# Side-chain changes in a minibinder against an OB domain-containing protein

Target, an OB domain-containing protein or one domain of it: MQERQVAHKMDIKTANMGKYVQIDRTSEEDKYTPNYVEMEDGTQISRVRILATVLDKYVSEDGNYASLTLDDTTDTIRCKIFKELDIIETIEKGDLVDLIGKIKEYNGERYIQPEIMVRIENPNFEVLRVLELKKMA

Starting binder, 82 residues: QEELSPRLRIYRQFLQALRRYDWEVEAAEARRDGRPIPPPPPEVTPEQARAFRREIEAALDNEDEFDPAARRLLRRFRRRLQ

This is the structural model for those sequences.
Amino acid sequence: MQERQVAHKMDIKTANMGKYVQIDRTSEEDKYTPNYVEMEDGTQISRVRILATVLDKYVSEDGNYASLTLDDTTDTIRCKIFKELDIIETIEKGDLVDLIGKIKEYNGERYIQPEIMVRIENPNFEVLRVLELKKMA
Amino acid sequence: QEELSPRLRIYRQFLQALRRYDWEVEAAEARRDGRPIPPPPPEVTPEQARAFRREIEAALDNEDEFDPAARRLLRRFRRRLQ
């Protein structure tokens, strides 16, 4: 089945929680198993949807790497982009963004590899996401 | 066509914009995956606008259930409803 993994809406504090599980892909059985974060309740999460403000945008001089620092008032997390930087071409410091991405960890740093990023022009949507997440809890 | 109060029109417009942004994210994902773009959301009905208003105003009346950062967002939102 070609079902996509569900992108879980959450705040950044929650995205920084849980234990990251790196799948050992030495066997055929594990070849296609995604890495994930396991939450305290056992929920396994590979993709997240986060609404946050961009505090900082860094682009390397050779254009092969970029990062955004995201803040949603609960915590901060970095988005890291390797190679295909067009996803953040129109995104600047101060923008409010709604994004879908894979949750990752390297050398103890939790980060997001973004897949989709949409700039939100109405800042009132921050409160709507807060209310939405409270209802899910 | 049912006429809405000025305040209810604000809530309807806001819910329509929220649904539009949710759709934009879904459409971007579909385009990335090569899947058909889903249809845009239908217009918010007056009943949906009233339910949305009730939910939001209940949250505004119960600010103490939220942490300080969320309370600041709620207060900013109330001010912008003017």
């Amino acid at each position: 089945m070609q079902e996509r993994q569900v992108a879980h809406k959450m705040d950044i504090k929650t995205a920084n929680m849980g234990k990251y599980v790196q799948i050992d892909r030495t066997s055929e059985e594990d070849k296609y198993t995604p890495n994930y974060v396991e939450m305290e309740d056992g929920t396994q999460i590979s993709r997240v949807r986060i609404l946050a403000t961009v505090l900082d945008k860094y682009v390397s001089e050779d254009g092969n790497y970029a990062s955004l620092t995201l803040d949603d008032t609960t915590d901060t997390i970095r988005c890291k982009i390797f190679k295909e930087l067009d996803i953040i071409e129109t995104i600047e410091k101060g923008d409010l963004v709604d994004l879908i991405g894979k949750i990752k960890e390297y050398n103890g740093e939790r980060y997001i590899q973004p897949e989709i990023m949409v700039r939100i022009e109405n800042p009132n949507f921050e409160v709507l996401r807060v209310l939405e997440l409270k209802k899910m809890a | 066509q049912e006429e809405l109060s000025p305040r209810l029109r604000i809530y309807r417009q806001f819910l329509q914009a929220l649904r539009r942004y949710d759709w934009e994210v879904e459409a971007a994902e579909a385009r990335r995956d090569g899947r058909p773009i889903p249809p845009p959301p239908p217009e918010v009905t007056p009943e949906q606008a009233r339910a949305f208003r009730r939910e939001i105003e209940a949250a505004l009346d119960n600010e103490d259930e939220f942490d300080p950062a969320a309370r600041r967002l709620l207060r900013r939102f109330r001010r912008r409803l003017q």

In the starting model, binder helix 1 lay across a target surface that mixed hydrophobic side chains (Ile100, Ile116, Val118, Ile120) with charged ones (Arg4, Arg47, Arg49, Asp98). All three binder helices touched the target's C-terminal helix, including Phe125, Val127, Leu128 and Leu131. All structures and effects on binding were computed, not measured. Each variant was built on, and compared with, the incumbent, the best design up to that point.

## Ala17Glu + Pro46Ala

Ala17Glu + Pro46Ala came out ahead in the prediction and became the incumbent. In binder helix 1, Ala17 had rested against the target's Phe125. Glutamate kept that contact and added a hydrogen bond to the target's Asn122, whose amide suits a carboxylate partner. Position 46, in helix 2, made no consistent contact as either residue. The new bond was a plausible cause, although the changes were not separated.

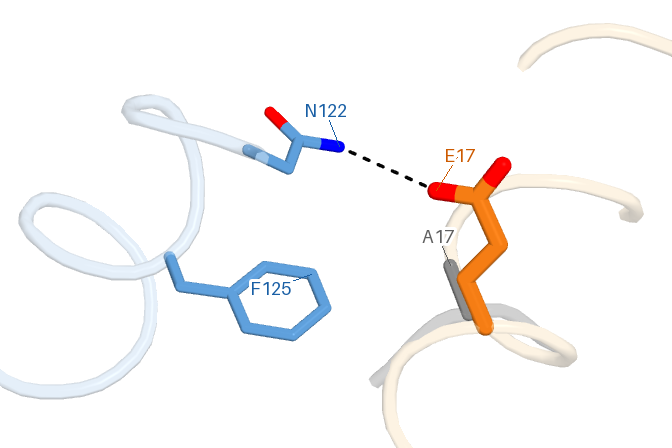
Ala17Glu beside target Asn122 and Phe125, with the old side chain gray, the new one orange and target residues blue. In every panel, a dashed line is a polar contact in that particular model; only those that persist from model to model count as bonds in the text.

## Arg54Ala

Arg54Ala left the prediction essentially unchanged and was not kept. Neither side chain engaged the target steadily from this helix 2 position, so truncation presumably cost the interface little.

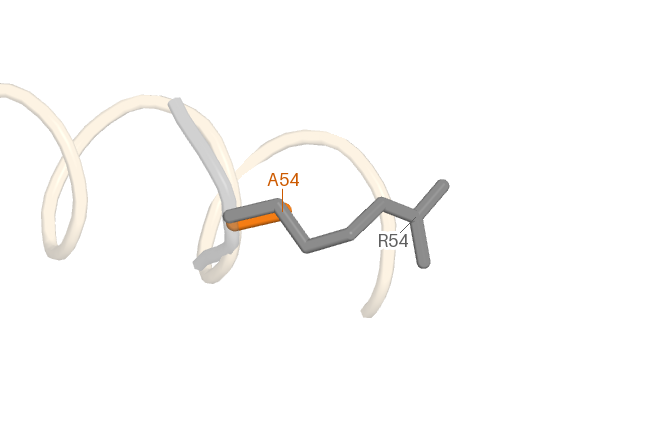
Arg54Ala, with no target residue near enough to be drawn.

## Arg35Trp + Arg80Lys

Arg35Trp + Arg80Lys came out level with the incumbent, which stayed. In the loop after helix 1, tryptophan replaced a like-charge approach to the target's Arg4 with packing against it, but binder Asp33 lost its salt bridge to that arginine. In helix 3, Lys80 only grazed the target's Asn124, to which Arg80 had hydrogen-bonded. Gains and losses may have cancelled.

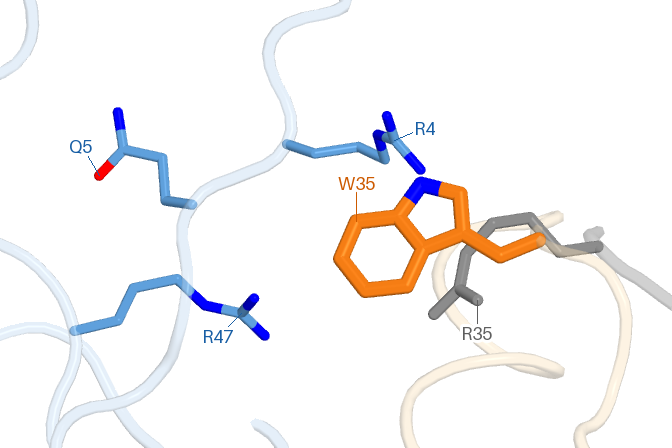
Arg35Trp near target Arg4, Gln5 and Arg47.

## Val25Glu

Val25Glu was predicted to destabilize the complex and was dropped. In helix 1, Val25 had packed against the target's Arg49, Ile100 and Val118. Glutamate lost Ile100 and brought its negative charge close to the target's Asp98, a plausible penalty in this background.

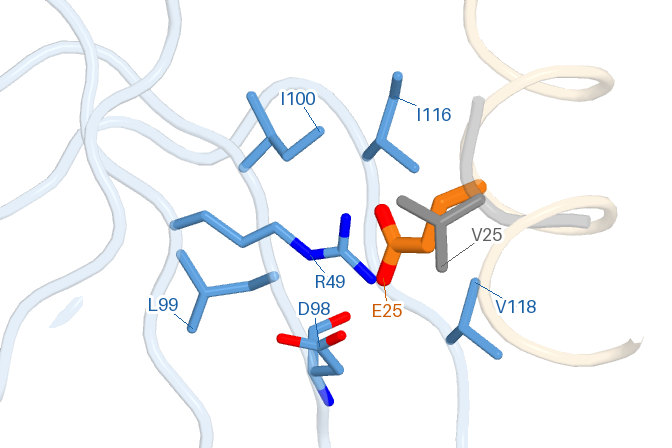
Val25Glu among target Arg49, Asp98, Ile100 and Val118.

## Tyr21His

Tyr21His came out far ahead in the prediction and took over as incumbent. Tyrosine, in helix 1, had lain against the target's Ile120 and Phe125. Histidine retained both, added packing with Val118 and Asp98, and hydrogen-bonded to Asp98. The smaller ring probably fitted better, placing a hydrogen-bond donor where a carboxylate bordered the hydrophobic patch.

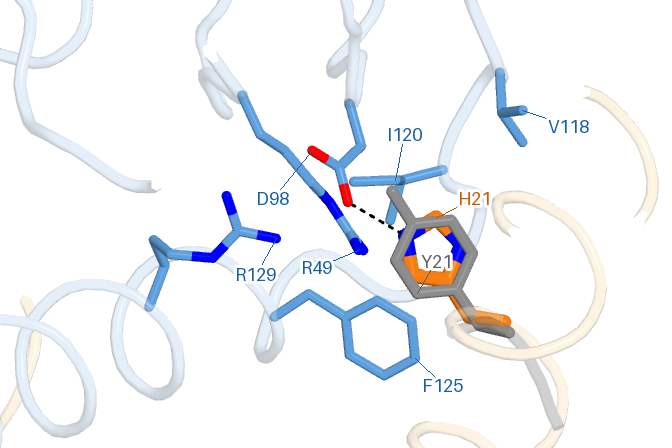
Tyr21His with target Asp98, Val118, Ile120 and Phe125.

## Glu17Lys + Ile56Leu

Glu17Lys + Ile56Leu fell behind in the prediction, so the incumbent stood. Lys17 lost the hydrogen bond to the target's Asn122 and most of the contact with Phe125, while binder Arg80 lost its bond to the target's Asn124. In helix 2, Leu56 packed against the target's Leu128, which isoleucine had scarcely reached. The losses around position 17 seemed the likelier cause, but neither change was tested alone.

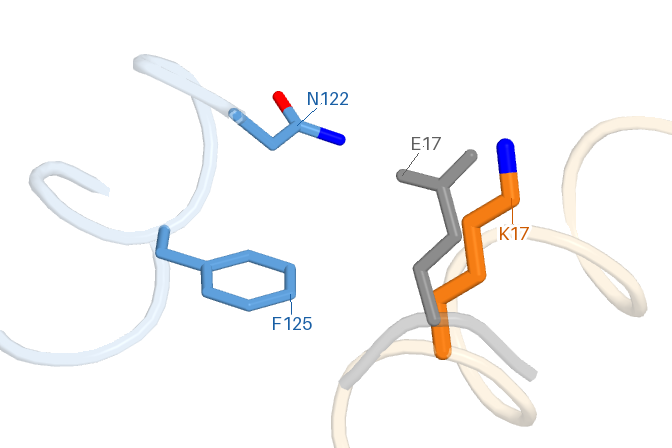
Glu17Lys beside target Asn122 and Phe125.

## Asp33Glu

Asp33Glu made no appreciable difference to the prediction and was set aside. Aspartate, late in helix 1, had formed a salt bridge with the target's Arg4, and the longer glutamate also reached Arg47. Exposed ion pairs compete with water, which may explain why the addition brought no advantage.

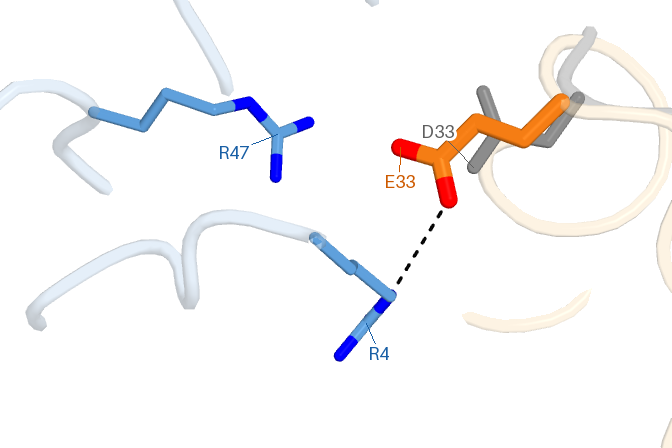
Asp33Glu with target Arg4 and Arg47.

## Leu18Tyr

With Leu18Tyr the prediction held steady, and leucine was retained. Tyrosine preserved this helix 1 position's packing against the target's Phe125 and Leu128 and added hydrogen bonds to Arg129 and Glu132. Binder Phe14, however, lost contact with the same phenylalanine and leucine, possibly offsetting those bonds.

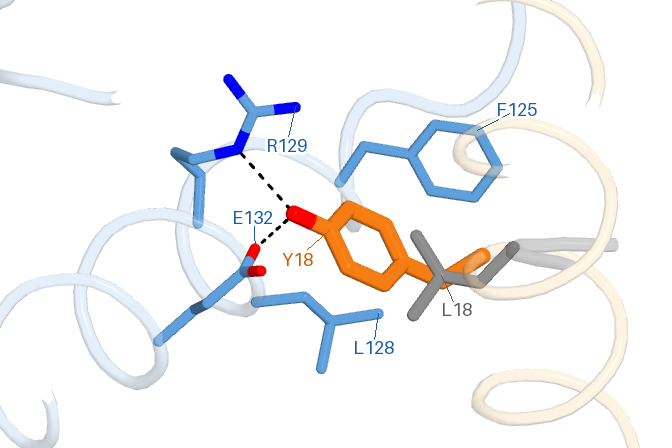
Leu18Tyr with target Phe125, Leu128, Arg129 and Glu132.

## Val25Glu in the His21 background

Val25Glu, now alongside binder His21, came out about even in the prediction and was not adopted. Glutamate again gave up the target's Ile100 and approached Asp98. His21, bonded to Asp98, may have tempered the repulsion, although the contacts did not settle why the earlier penalty disappeared.

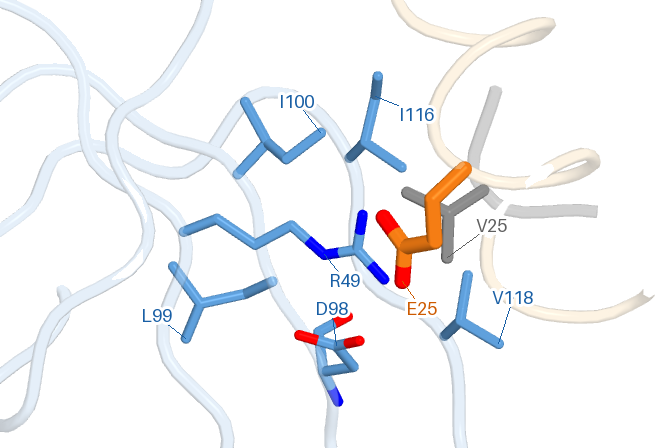
Val25Glu in the His21 background, near target Arg49, Asp98, Ile100 and Val118.

## Phe14Asn + Val25Met

Phe14Asn + Val25Met was predicted to stabilize the complex, and both changes entered the incumbent. In helix 1, Phe14 had packed against the target's Asn124, Phe125 and Leu128. Asparagine gave up the hydrophobic contacts but hydrogen-bonded to Asn122 and Asn124, its amide being able to both donate and accept. Methionine kept valine's partners and extended to the target's Asp98, Leu99 and Ile116. Either change could have supplied the gain.

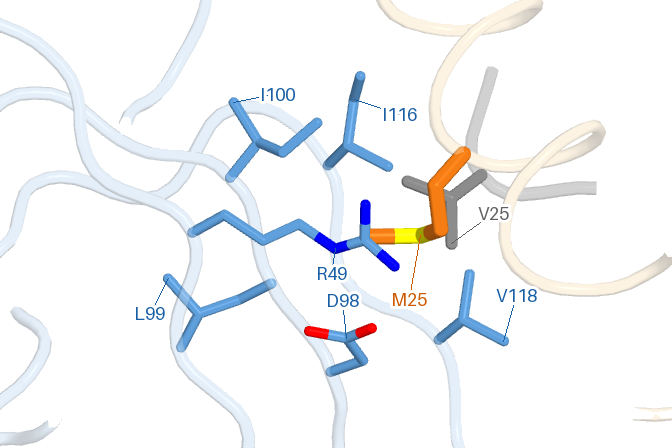
Val25Met among target Arg49, Asp98, Leu99, Ile100, Ile116 and Val118.

## Glu29Gln + Glu65Asp

Glu29Gln + Glu65Asp was predicted to be neutral and was not carried forward. Glu29, in helix 1, had formed a salt bridge with the target's Arg47, hydrogen-bonded to the Ala7 backbone and touched Val6 and Ile100. Glutamine kept only Ile100, and the contacts did not explain why this cost so little. Loop position 65 bonded to the target's Lys134 through its backbone, an interaction that survived the shorter side chain.

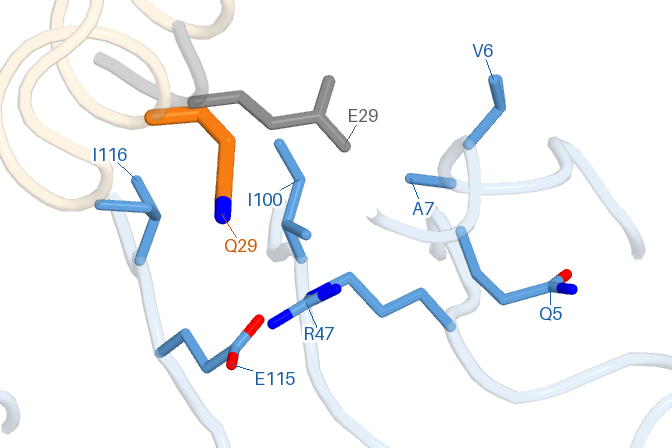
Glu29Gln near target Val6, Ala7, Arg47 and Ile100.

## Asn14Ala + Arg35Lys

Asn14Ala + Arg35Lys came out behind in the prediction and was discarded. Alanine, lacking a polar side chain, lost the bonds to the target's Asn122 and Asn124 and made no steady contact. Lys35 merely moved a like-charge approach from the target's Arg47 to Arg4. Losing the amide was the more probable cause, though it was not isolated.

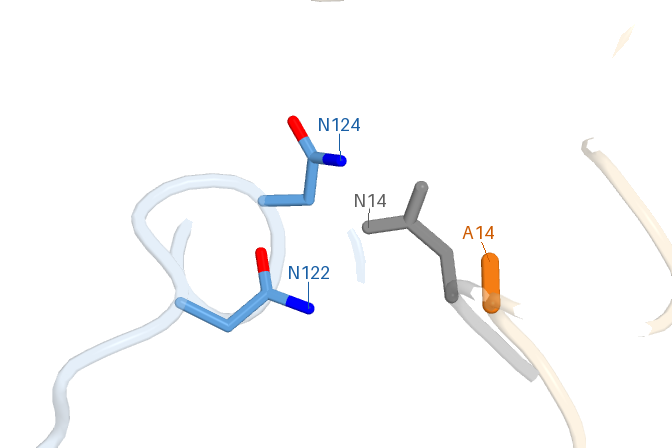
Asn14Ala beside target Asn122 and Asn124.

## Glu29Met + Ile56Leu

The prediction for Glu29Met + Ile56Leu matched that for the incumbent, which remained. Methionine traded glutamate's polar interactions for packing against the target's Arg47, Ile100 and Ile116, and binder Asp33 lost its salt bridges. Leu56 sat more closely against the target's Leu128 and Leu131. Added hydrophobic contact may have balanced the lost ion pairs.

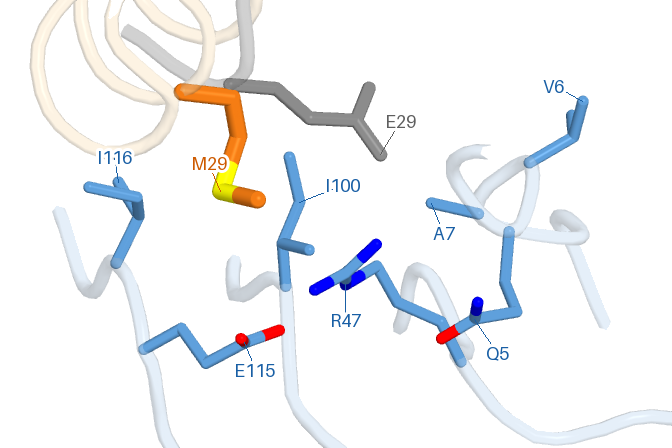
Glu29Met near target Arg47, Ile100 and Ile116.

## Leu18Ile + Phe77Leu

Leu18Ile + Phe77Leu neither stabilized nor destabilized the predicted complex, and both were left out. Ile18 kept leucine's contacts with the target's Phe125 and Leu128. In helix 3, Leu77 kept phenylalanine's contacts with the target's Asn124 and Val127. Both sites apparently accepted hydrophobic side chains of differing shape.

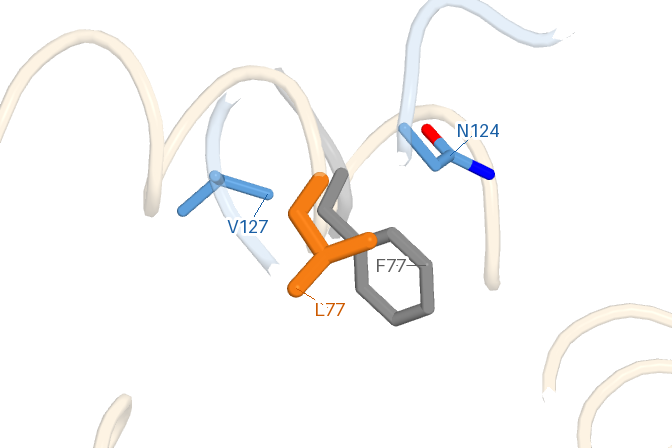
Phe77Leu against target Asn124 and Val127.

## Met25Val

Reverting with Met25Val gave much the same prediction, and methionine stayed. Valine withdrew from the target's Asp98, Leu99 and Ile116 but kept Arg49, Ile100 and Val118. Methionine's wider reach thus appeared dispensable, suggesting that binder Asn14 had supplied most of their joint gain.

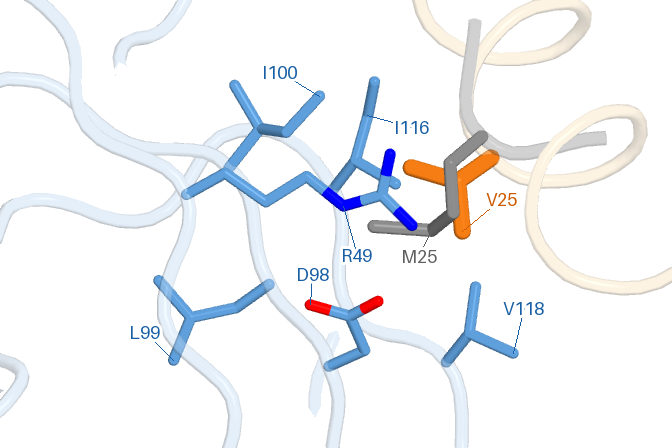
Met25Val among target Arg49, Asp98, Leu99, Ile100, Ile116 and Val118.

## Asp22Tyr + Phe66Met

Asp22Tyr + Phe66Met was predicted to destabilize the complex and was not retained. In helix 1, Asp22 had formed salt bridges with the target's Lys9 and Arg49, despite lying near Asp98 and Glu132. Tyrosine exchanged these for packing against Arg49 and Glu132 and hydrogen bonds to Arg129 and Glu132. Loop residue Met66 kept the target's Lys134 but lost Leu131, and binder Leu18 and Met25 also shed hydrophobic contacts. Lost ion pairs, looser packing or both could have been responsible.

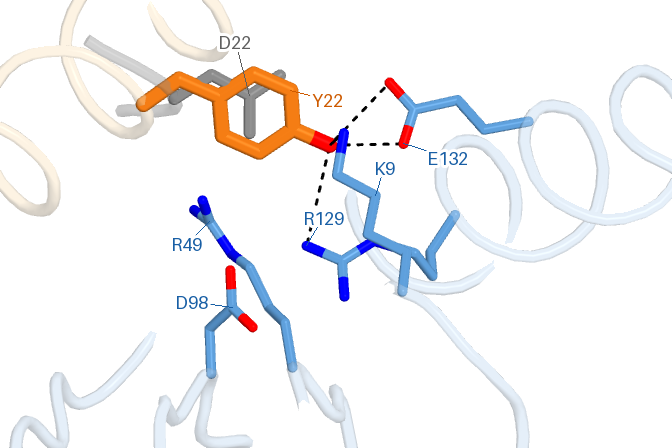
Asp22Tyr with target Lys9, Arg49, Asp98, Arg129 and Glu132.

## Final design

The best design carried Phe14Asn, Ala17Glu, Tyr21His, Val25Met and Pro46Ala. It came out far ahead of the start in the prediction, with a confidently modelled interface.

Final sequence: QEELSPRLRIYRQNLQELRRHDWEMEAAEARRDGRPIPPPPPEVTAEQARAFRREIEAALDNEDEFDPAARRLLRRFRRRLQ

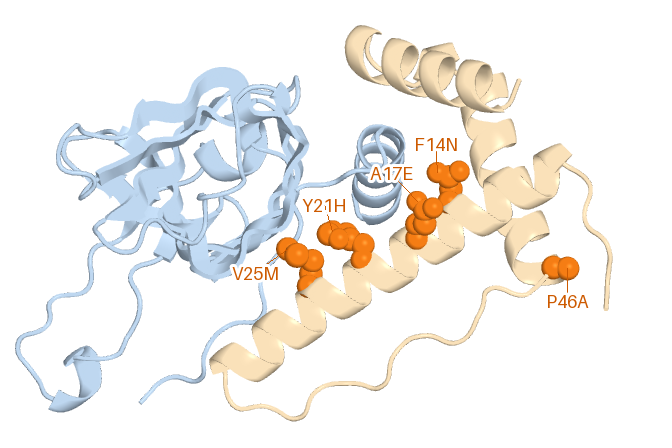
The final complex, with the target pale blue, the binder pale orange and side chains that differ from the start as orange spheres.

## What the target wants from a binder

The predictions favored a helix 1 that placed polar groups at the edges of hydrophobic patches. The clearest preference was for binder His21, bonded to the target's Asp98 while covering Val118, Ile120 and Phe125. Binder Asn14 and Glu17, bonded around the target's Asn122 and Asn124, were also favored, on evidence from paired changes.

Hydrophobic residues at binder positions 18, 25 and 77 supplied packing with some freedom of shape, while Phe52, Phe66, Leu73 and Leu74 covered more of the target's C-terminal helix. Acidic residues at binder positions 22, 29 and 33 met the target's basic patch, although position 29 tolerated neutral replacements.

The predictions argued against glutamate at binder position 25, which was neutral at best. They also disfavored the pairs that removed Asn14, reversed the charge of Glu17, or replaced Asp22 and Phe66 together. Extra contacts alone, as with Tyr18 or Glu33, did not improve predicted binding.